The target was a MarR family transcriptional regulator from Microbacteriaceae: MDTLPQVDALRGVSRSAFGQSYRLELMLAIARSEDGLCTLTELAQQTGVAMSSLQRPFQSLVDVGLISPVPDADSRYRYFLRNPSAAWTWAVELASAAQAR

The starting design was a 63-residue minibinder: MTKSEEIEDRMRMVVIAFGILMERLEENGEATDENTSDLLKKMADRYEELGKLLEEQKKKEAQ

Structure prediction before any mutation:
Amino acid sequence: MDTLPQVDALRGVSRSAFGQSYRLELMLAIARSEDGLCTLTELAQQTGVAMSSLQRPFQSLVDVGLISPVPDADSRYRYFLRNPSAAWTWAVELASAAQAR
Amino acid sequence: MTKSEEIEDRMRMVVIAFGILMERLEENGEATDENTSDLLKKMADRYEELGKLLEEQKKKEAQ
Repeated sequence: MDTLPQVDALRGVSRSAFGQSYRLELMLAIARSEDGLCTLTELAQQTGVAMSSLQRPFQSLVDVGLISPVPDADSRYRYFLRNPSAAWTWAVELASAAQAR
Repeated sequence: MTKSEEIEDRMRMVVIAFGILMERLEENGEATDENTSDLLKKMADRYEELGKLLEEQKKKEAQ
């Protein structure tokens, strides 16, 4: 497997900062949402990480209030709202530090 | 779902999310949450952008 160096570095930082390999790149994908909305399916596509591997780190973001479910009377997808927080800025800083090695 | 239906779904969800953020600003009174205000502005811009994408996609699907 020819993993890009940036992805390996991100996952190393993610394990050090959060105890989980995919949380950092998951947070970065959420931070990039132009309307602040995301779905787990969309995030799996954007990261290239299997949905089953993202479920726990995604749920932990819900548990701490970084994202919140949006009530969906008629939507086929389960949408979540990115809540404003310094955590998103910190994720970008961690990613930058990982690349600066 | 067709691509145009996915865009319509997203636009409706943006409206719902916008309402949620507006309620948070009202509950905080005049407490300024610049991050929430910035997101509301981006949602409005995104809604307009999605509307344009919807019209383009509908044209493709009519062919």

The binder's two helices faced a site made largely of loops. On the target, one loop presented acidic Glu34 and Asp35 beside Leu37, with helical Glu42 nearby. A second stretch ran from Val70 through Tyr79 and on to Leu81, Arg82 and Pro84. All structures and binding effects described here were computed, not measured.

The first step, L21F, seemingly lowered predicted affinity relative to the starting design, which remained the working design. Leucine at this helix 1 position rested against target Leu81, and so did phenylalanine. The larger ring gained no new partner, but the contacts did not explain the loss.

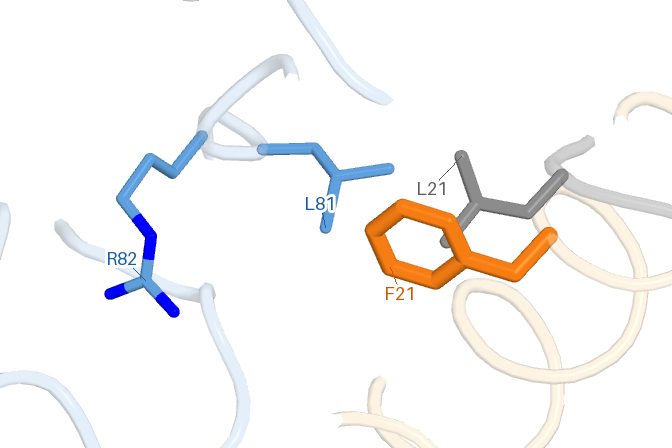
L21F is shown near target Leu81 and Arg82, with the old side chain gray, the new one orange and target residues blue. The close-ups each come from a single predicted structure, whose polar contacts are dashed; a bond that most other predictions lack is treated as absent in the text.

R10Y merited a look because it severely impaired predicted binding. In helix 1, Arg10 had formed salt bridges with target Asp35 and Glu42, hydrogen-bonded to the Leu37 backbone, and lain against Leu37 and Tyr79. The variant could not be placed reliably on the target, probably because neutral tyrosine could not pair with the acids as arginine had.

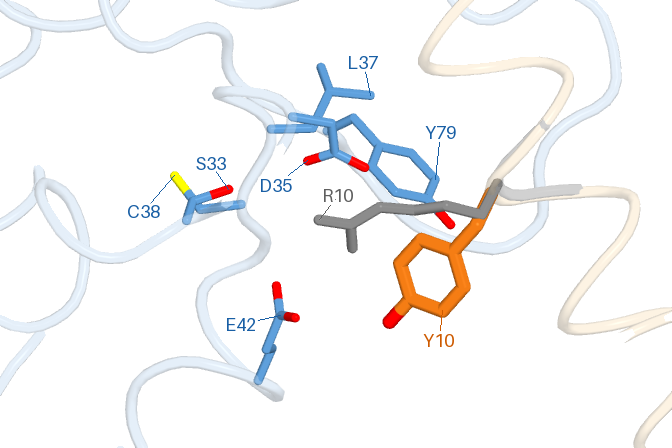
R10Y is overlaid on the earlier pose near target Asp35, Leu37, Glu42 and Tyr79.

With E6S and D9W together in helix 1, the binder was predicted to bind less well. Glu6 had hydrogen-bonded to target Tyr77, whereas serine made no lasting contact. Tryptophan traded Asp9's hydrogen bonds to target Ser75 and Tyr79 for packing against Asp72, Asp74 and Tyr79. Binder Met1 also left target Arg76, and Met13 left Val70. Losing polar contacts plausibly hurt, though neither substitution could be blamed alone.

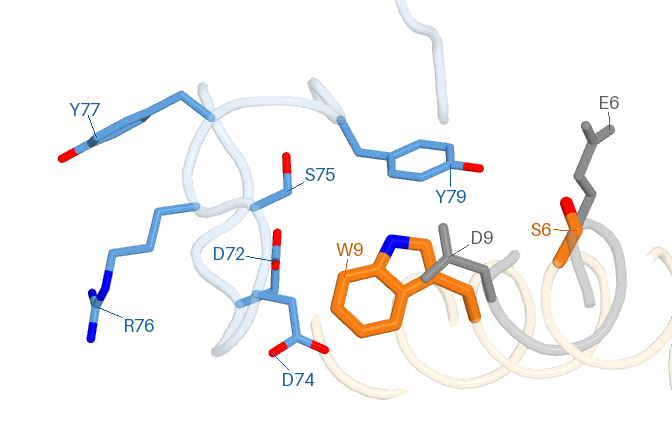
E6S and D9W are shown near target Asp72, Asp74, Ser75, Tyr77 and Tyr79.

When R12Y and L50K were introduced, modelled binding weakened sharply, and no dependable complex emerged. Arg12 in helix 1 had only grazed target Asp74 and Ser75, as Leu50 in helix 2 had grazed Asp35. Such faint contacts could not account for the result or separate the two substitutions.

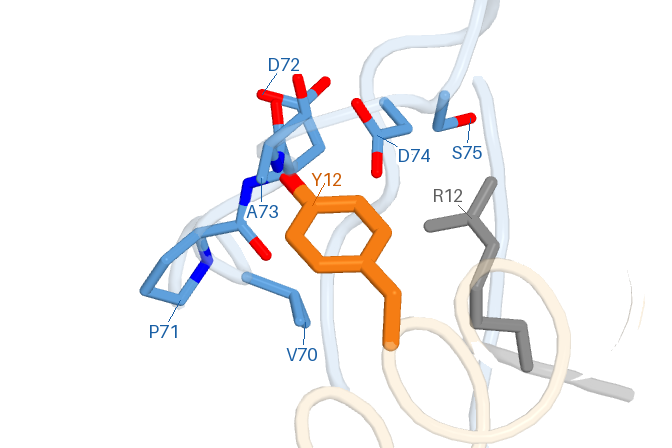
R12Y is overlaid on the earlier pose near target Asp72, Asp74 and Ser75.

Against the target, V14T was predicted to perform worse than the working design. Val14 in helix 1 had nestled against target Asp35 and Leu37; threonine instead hydrogen-bonded to Asp35. Elsewhere, binder Glu6 gained packing with target Tyr77 and Ile20 with Leu81, while Ile16 lost Val70. The new hydrogen bond apparently did not repay the lost nonpolar contact.

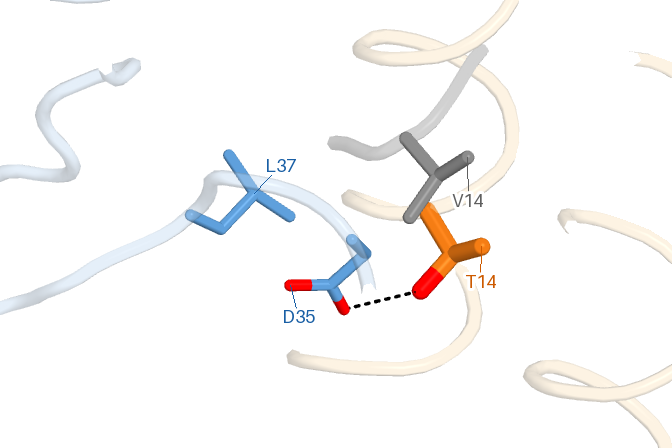
V14T is shown beside target Asp35 and Leu37.

The affinity computed for R46H trailed far behind that of the working design. From helix 2, Arg46 had made salt bridges with target Glu34 and Asp35. Histidine, shorter and mostly uncharged at neutral pH, was probably unable to replace them, and the variant had no convincing binding mode.

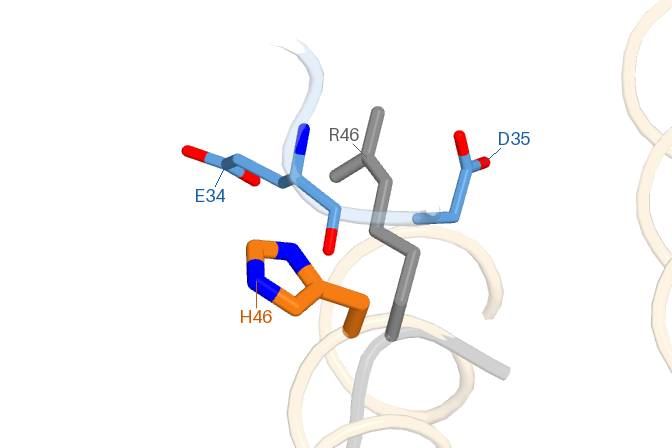
R46H is overlaid on the earlier pose beside target Glu34 and Asp35.

R46Y seemingly had far lower predicted affinity too, again without a reliable placement. Tyrosine offered more reach than histidine and a hydrogen-bonding hydroxyl, but no positive charge. Together, these steps suggested that the acidic loop needed a long cationic partner.

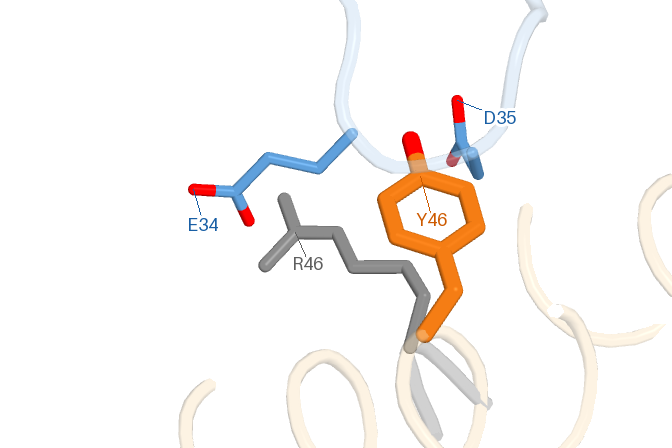
R46Y is overlaid on the earlier pose beside target Glu34 and Asp35.

L39A merited a look because it scarcely moved predicted binding. Leu39 in helix 2 had merely brushed target Asp35, Gly36, Leu81 and Arg82, and alanine brushed Pro84. Binder Ile20, Leu21 and Arg46 picked up packing with target Leu81, Pro84 and Glu34, respectively. The leucine appeared dispensable, but the substitution was not kept.

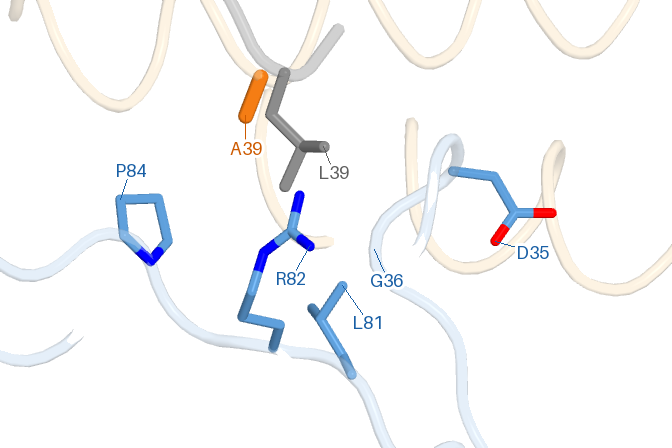
L39A is shown near target Asp35, Gly36, Leu81, Arg82 and Pro84.

With R10L in place, the binder was predicted to bind far worse and could not be confidently positioned. Leucine might have suited target Leu37, but it could supply neither the salt bridges nor the backbone hydrogen bond. As with tyrosine, hydrophobic bulk seemed a poor exchange for arginine's charged tip.

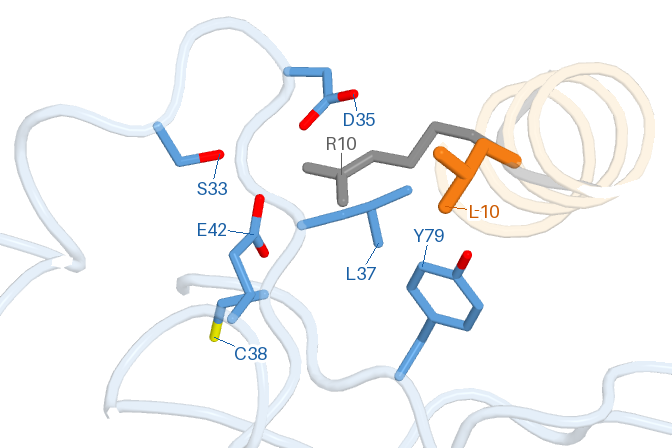
R10L is overlaid on the earlier pose near target Asp35, Leu37, Glu42 and Tyr79.

When M43Y was introduced, predicted binding improved, and this variant became the working design. Met43 in helix 2 had hardly reached target Asp35 and Leu81. Tyrosine lay against Asp35 and hydrogen-bonded to its backbone, plausibly securing the loop. Binder Ala17 and Ile20 also met target Leu81, although Val14 lost Leu37 and binder Lys42 approached the like-charged target Arg82.

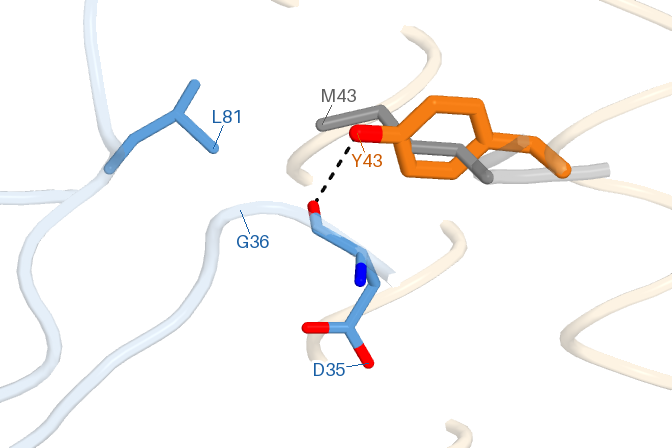
M43Y is shown near target Asp35, Gly36 and Leu81.

The R24W variant outperformed the working design in the predictions and was carried forward. Arg24 in helix 1 had hydrogen-bonded to target Asn83; tryptophan packed against Pro84 instead. Aromatic faces pair well with proline rings, which may explain the gain. It came despite binder Met1 leaving target Arg76 and binder Asp9 nearing the similarly negative target Asp72.

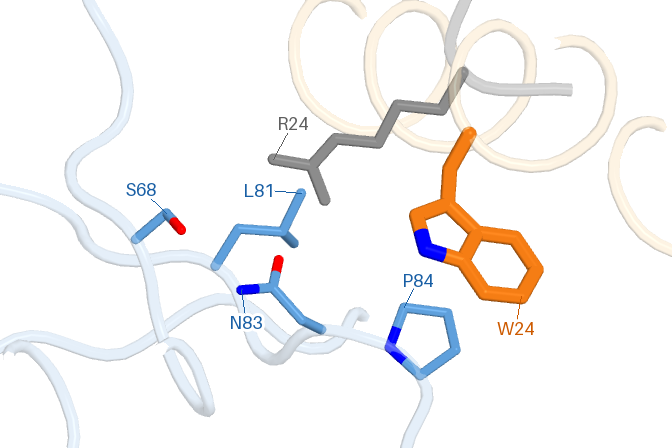
R24W is shown near target Leu81, Asn83 and Pro84.

The expected affinity with Y43F fell short of the working design's, so tyrosine stayed. Phenylalanine still lay against target Asp35 but, lacking the hydroxyl, lost the backbone hydrogen bond. A few other contacts shifted, including the loss of binder Ile16's contact with target Val70. Still, this close comparison suggested that the hydroxyl contributed to tyrosine's advantage.

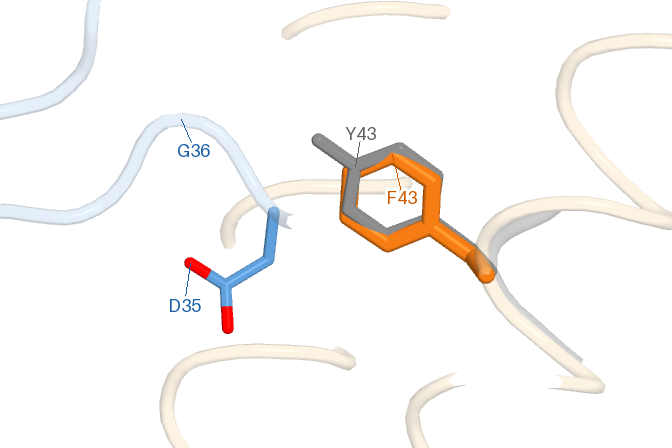
Y43F is shown beside target Asp35 and Gly36.

A44S seemingly left predicted affinity about the same and was not adopted. Neither alanine nor serine at this helix 2 position made a persistent target contact, so the added hydroxyl presumably had little to act on.

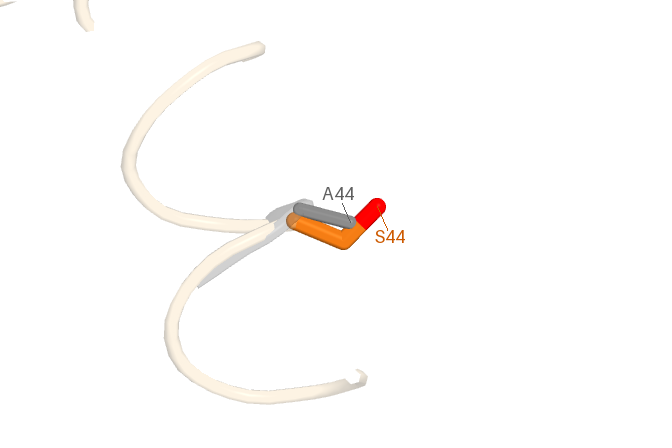
A44S is shown with no target residue close enough to draw.

The pair D9E and E27K merited a look because it improved predicted binding, and both were kept. Asp9 had hydrogen-bonded to target Ser75 and Tyr79 while sitting near Asp72. The longer glutamate escaped that like-charge pairing, retained the Tyr79 bond, and swapped the Ser75 bond for bonds to the Arg76 and Tyr77 backbone. Binder Met1 moved from target Tyr77 back to Arg76. Position 27, also in helix 1, made no lasting contact before or after. The contacts pointed toward Glu9, but neither substitution was tested alone, and the charge reversal could have acted at a distance.

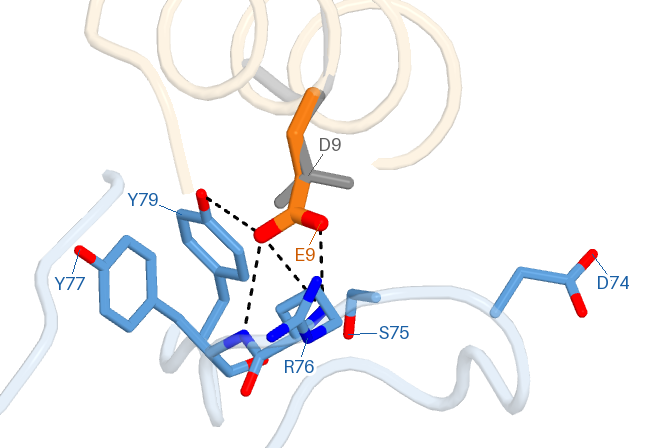
D9E is shown near target Ser75, Arg76, Tyr77 and Tyr79.

With W24Y in place, the binder was predicted to bind about equally well, and tryptophan was retained. Tyrosine covered target Pro84 as tryptophan had, suggesting that either aromatic face sufficed.

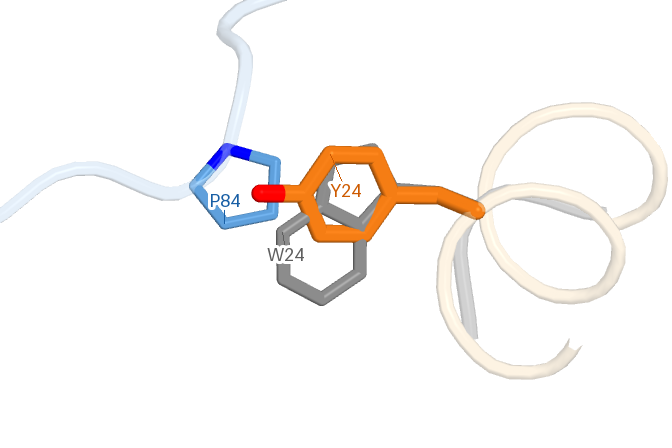
W24Y is shown beside target Pro84.

When L21R was introduced, modelled binding weakened, and the substitution was dropped. Leu21 by then touched both target Leu81 and Pro84. Arginine kept Leu81 and hydrogen-bonded to the Arg82 backbone, but lost Pro84 and brought its charge near Arg82's. Repulsion may have contributed, yet neutral phenylalanine had also fared worse, so leucine's compact shape probably mattered too.

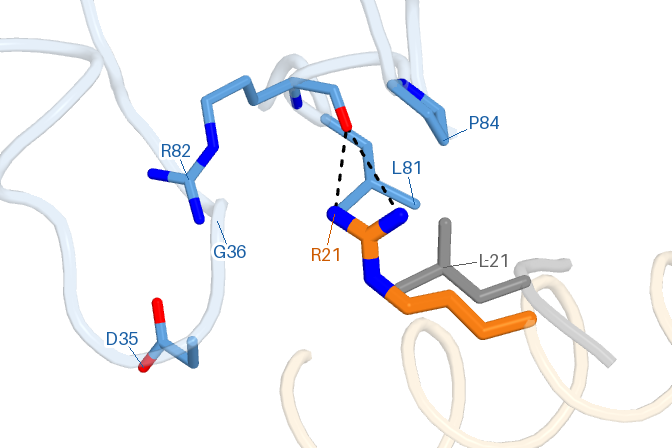
L21R is shown near target Leu81, Arg82 and Pro84.

The best design overall carried D9E, R24W, E27K and M43Y. It had a confidently modelled interface and was predicted to bind far better than the starting design: MTKSEEIEERMRMVVIAFGILMEWLEKNGEATDENTSDLLKKYADRYEELGKLLEEQKKKEAQ

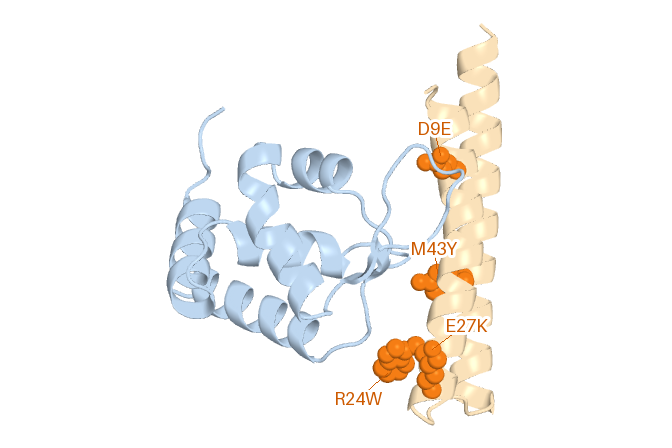
The final complex is shown with the target pale blue, the binder pale orange and the side chains changed from the start as orange spheres.

The predictions favored, above all, arginines at binder positions 10 and 46, facing target Glu34, Asp35 and Glu42. They also favored tyrosine at 43 to hydrogen-bond to the Asp35 backbone, and tryptophan or tyrosine at 24 over target Pro84. Glutamates at 6 and 9 supplied hydrogen bonds around target Arg76, Tyr77 and Tyr79, though the evidence for both came from paired substitutions.

Along helix 1, the preferred side chains were valine at 14 and leucine at 21, with the untested Met13, Ile16, Ala17 and Ile20 completing a nonpolar face against target Leu37, Val70 and Leu81. Positions 39 and 44 tolerated the small residues tried. The predictions argued against uncharged replacements for either key arginine, a hydroxyl at 14, a ring or positive charge at 21, removal of the hydroxyl at 43, and the pairs E6S with D9W and R12Y with L50K.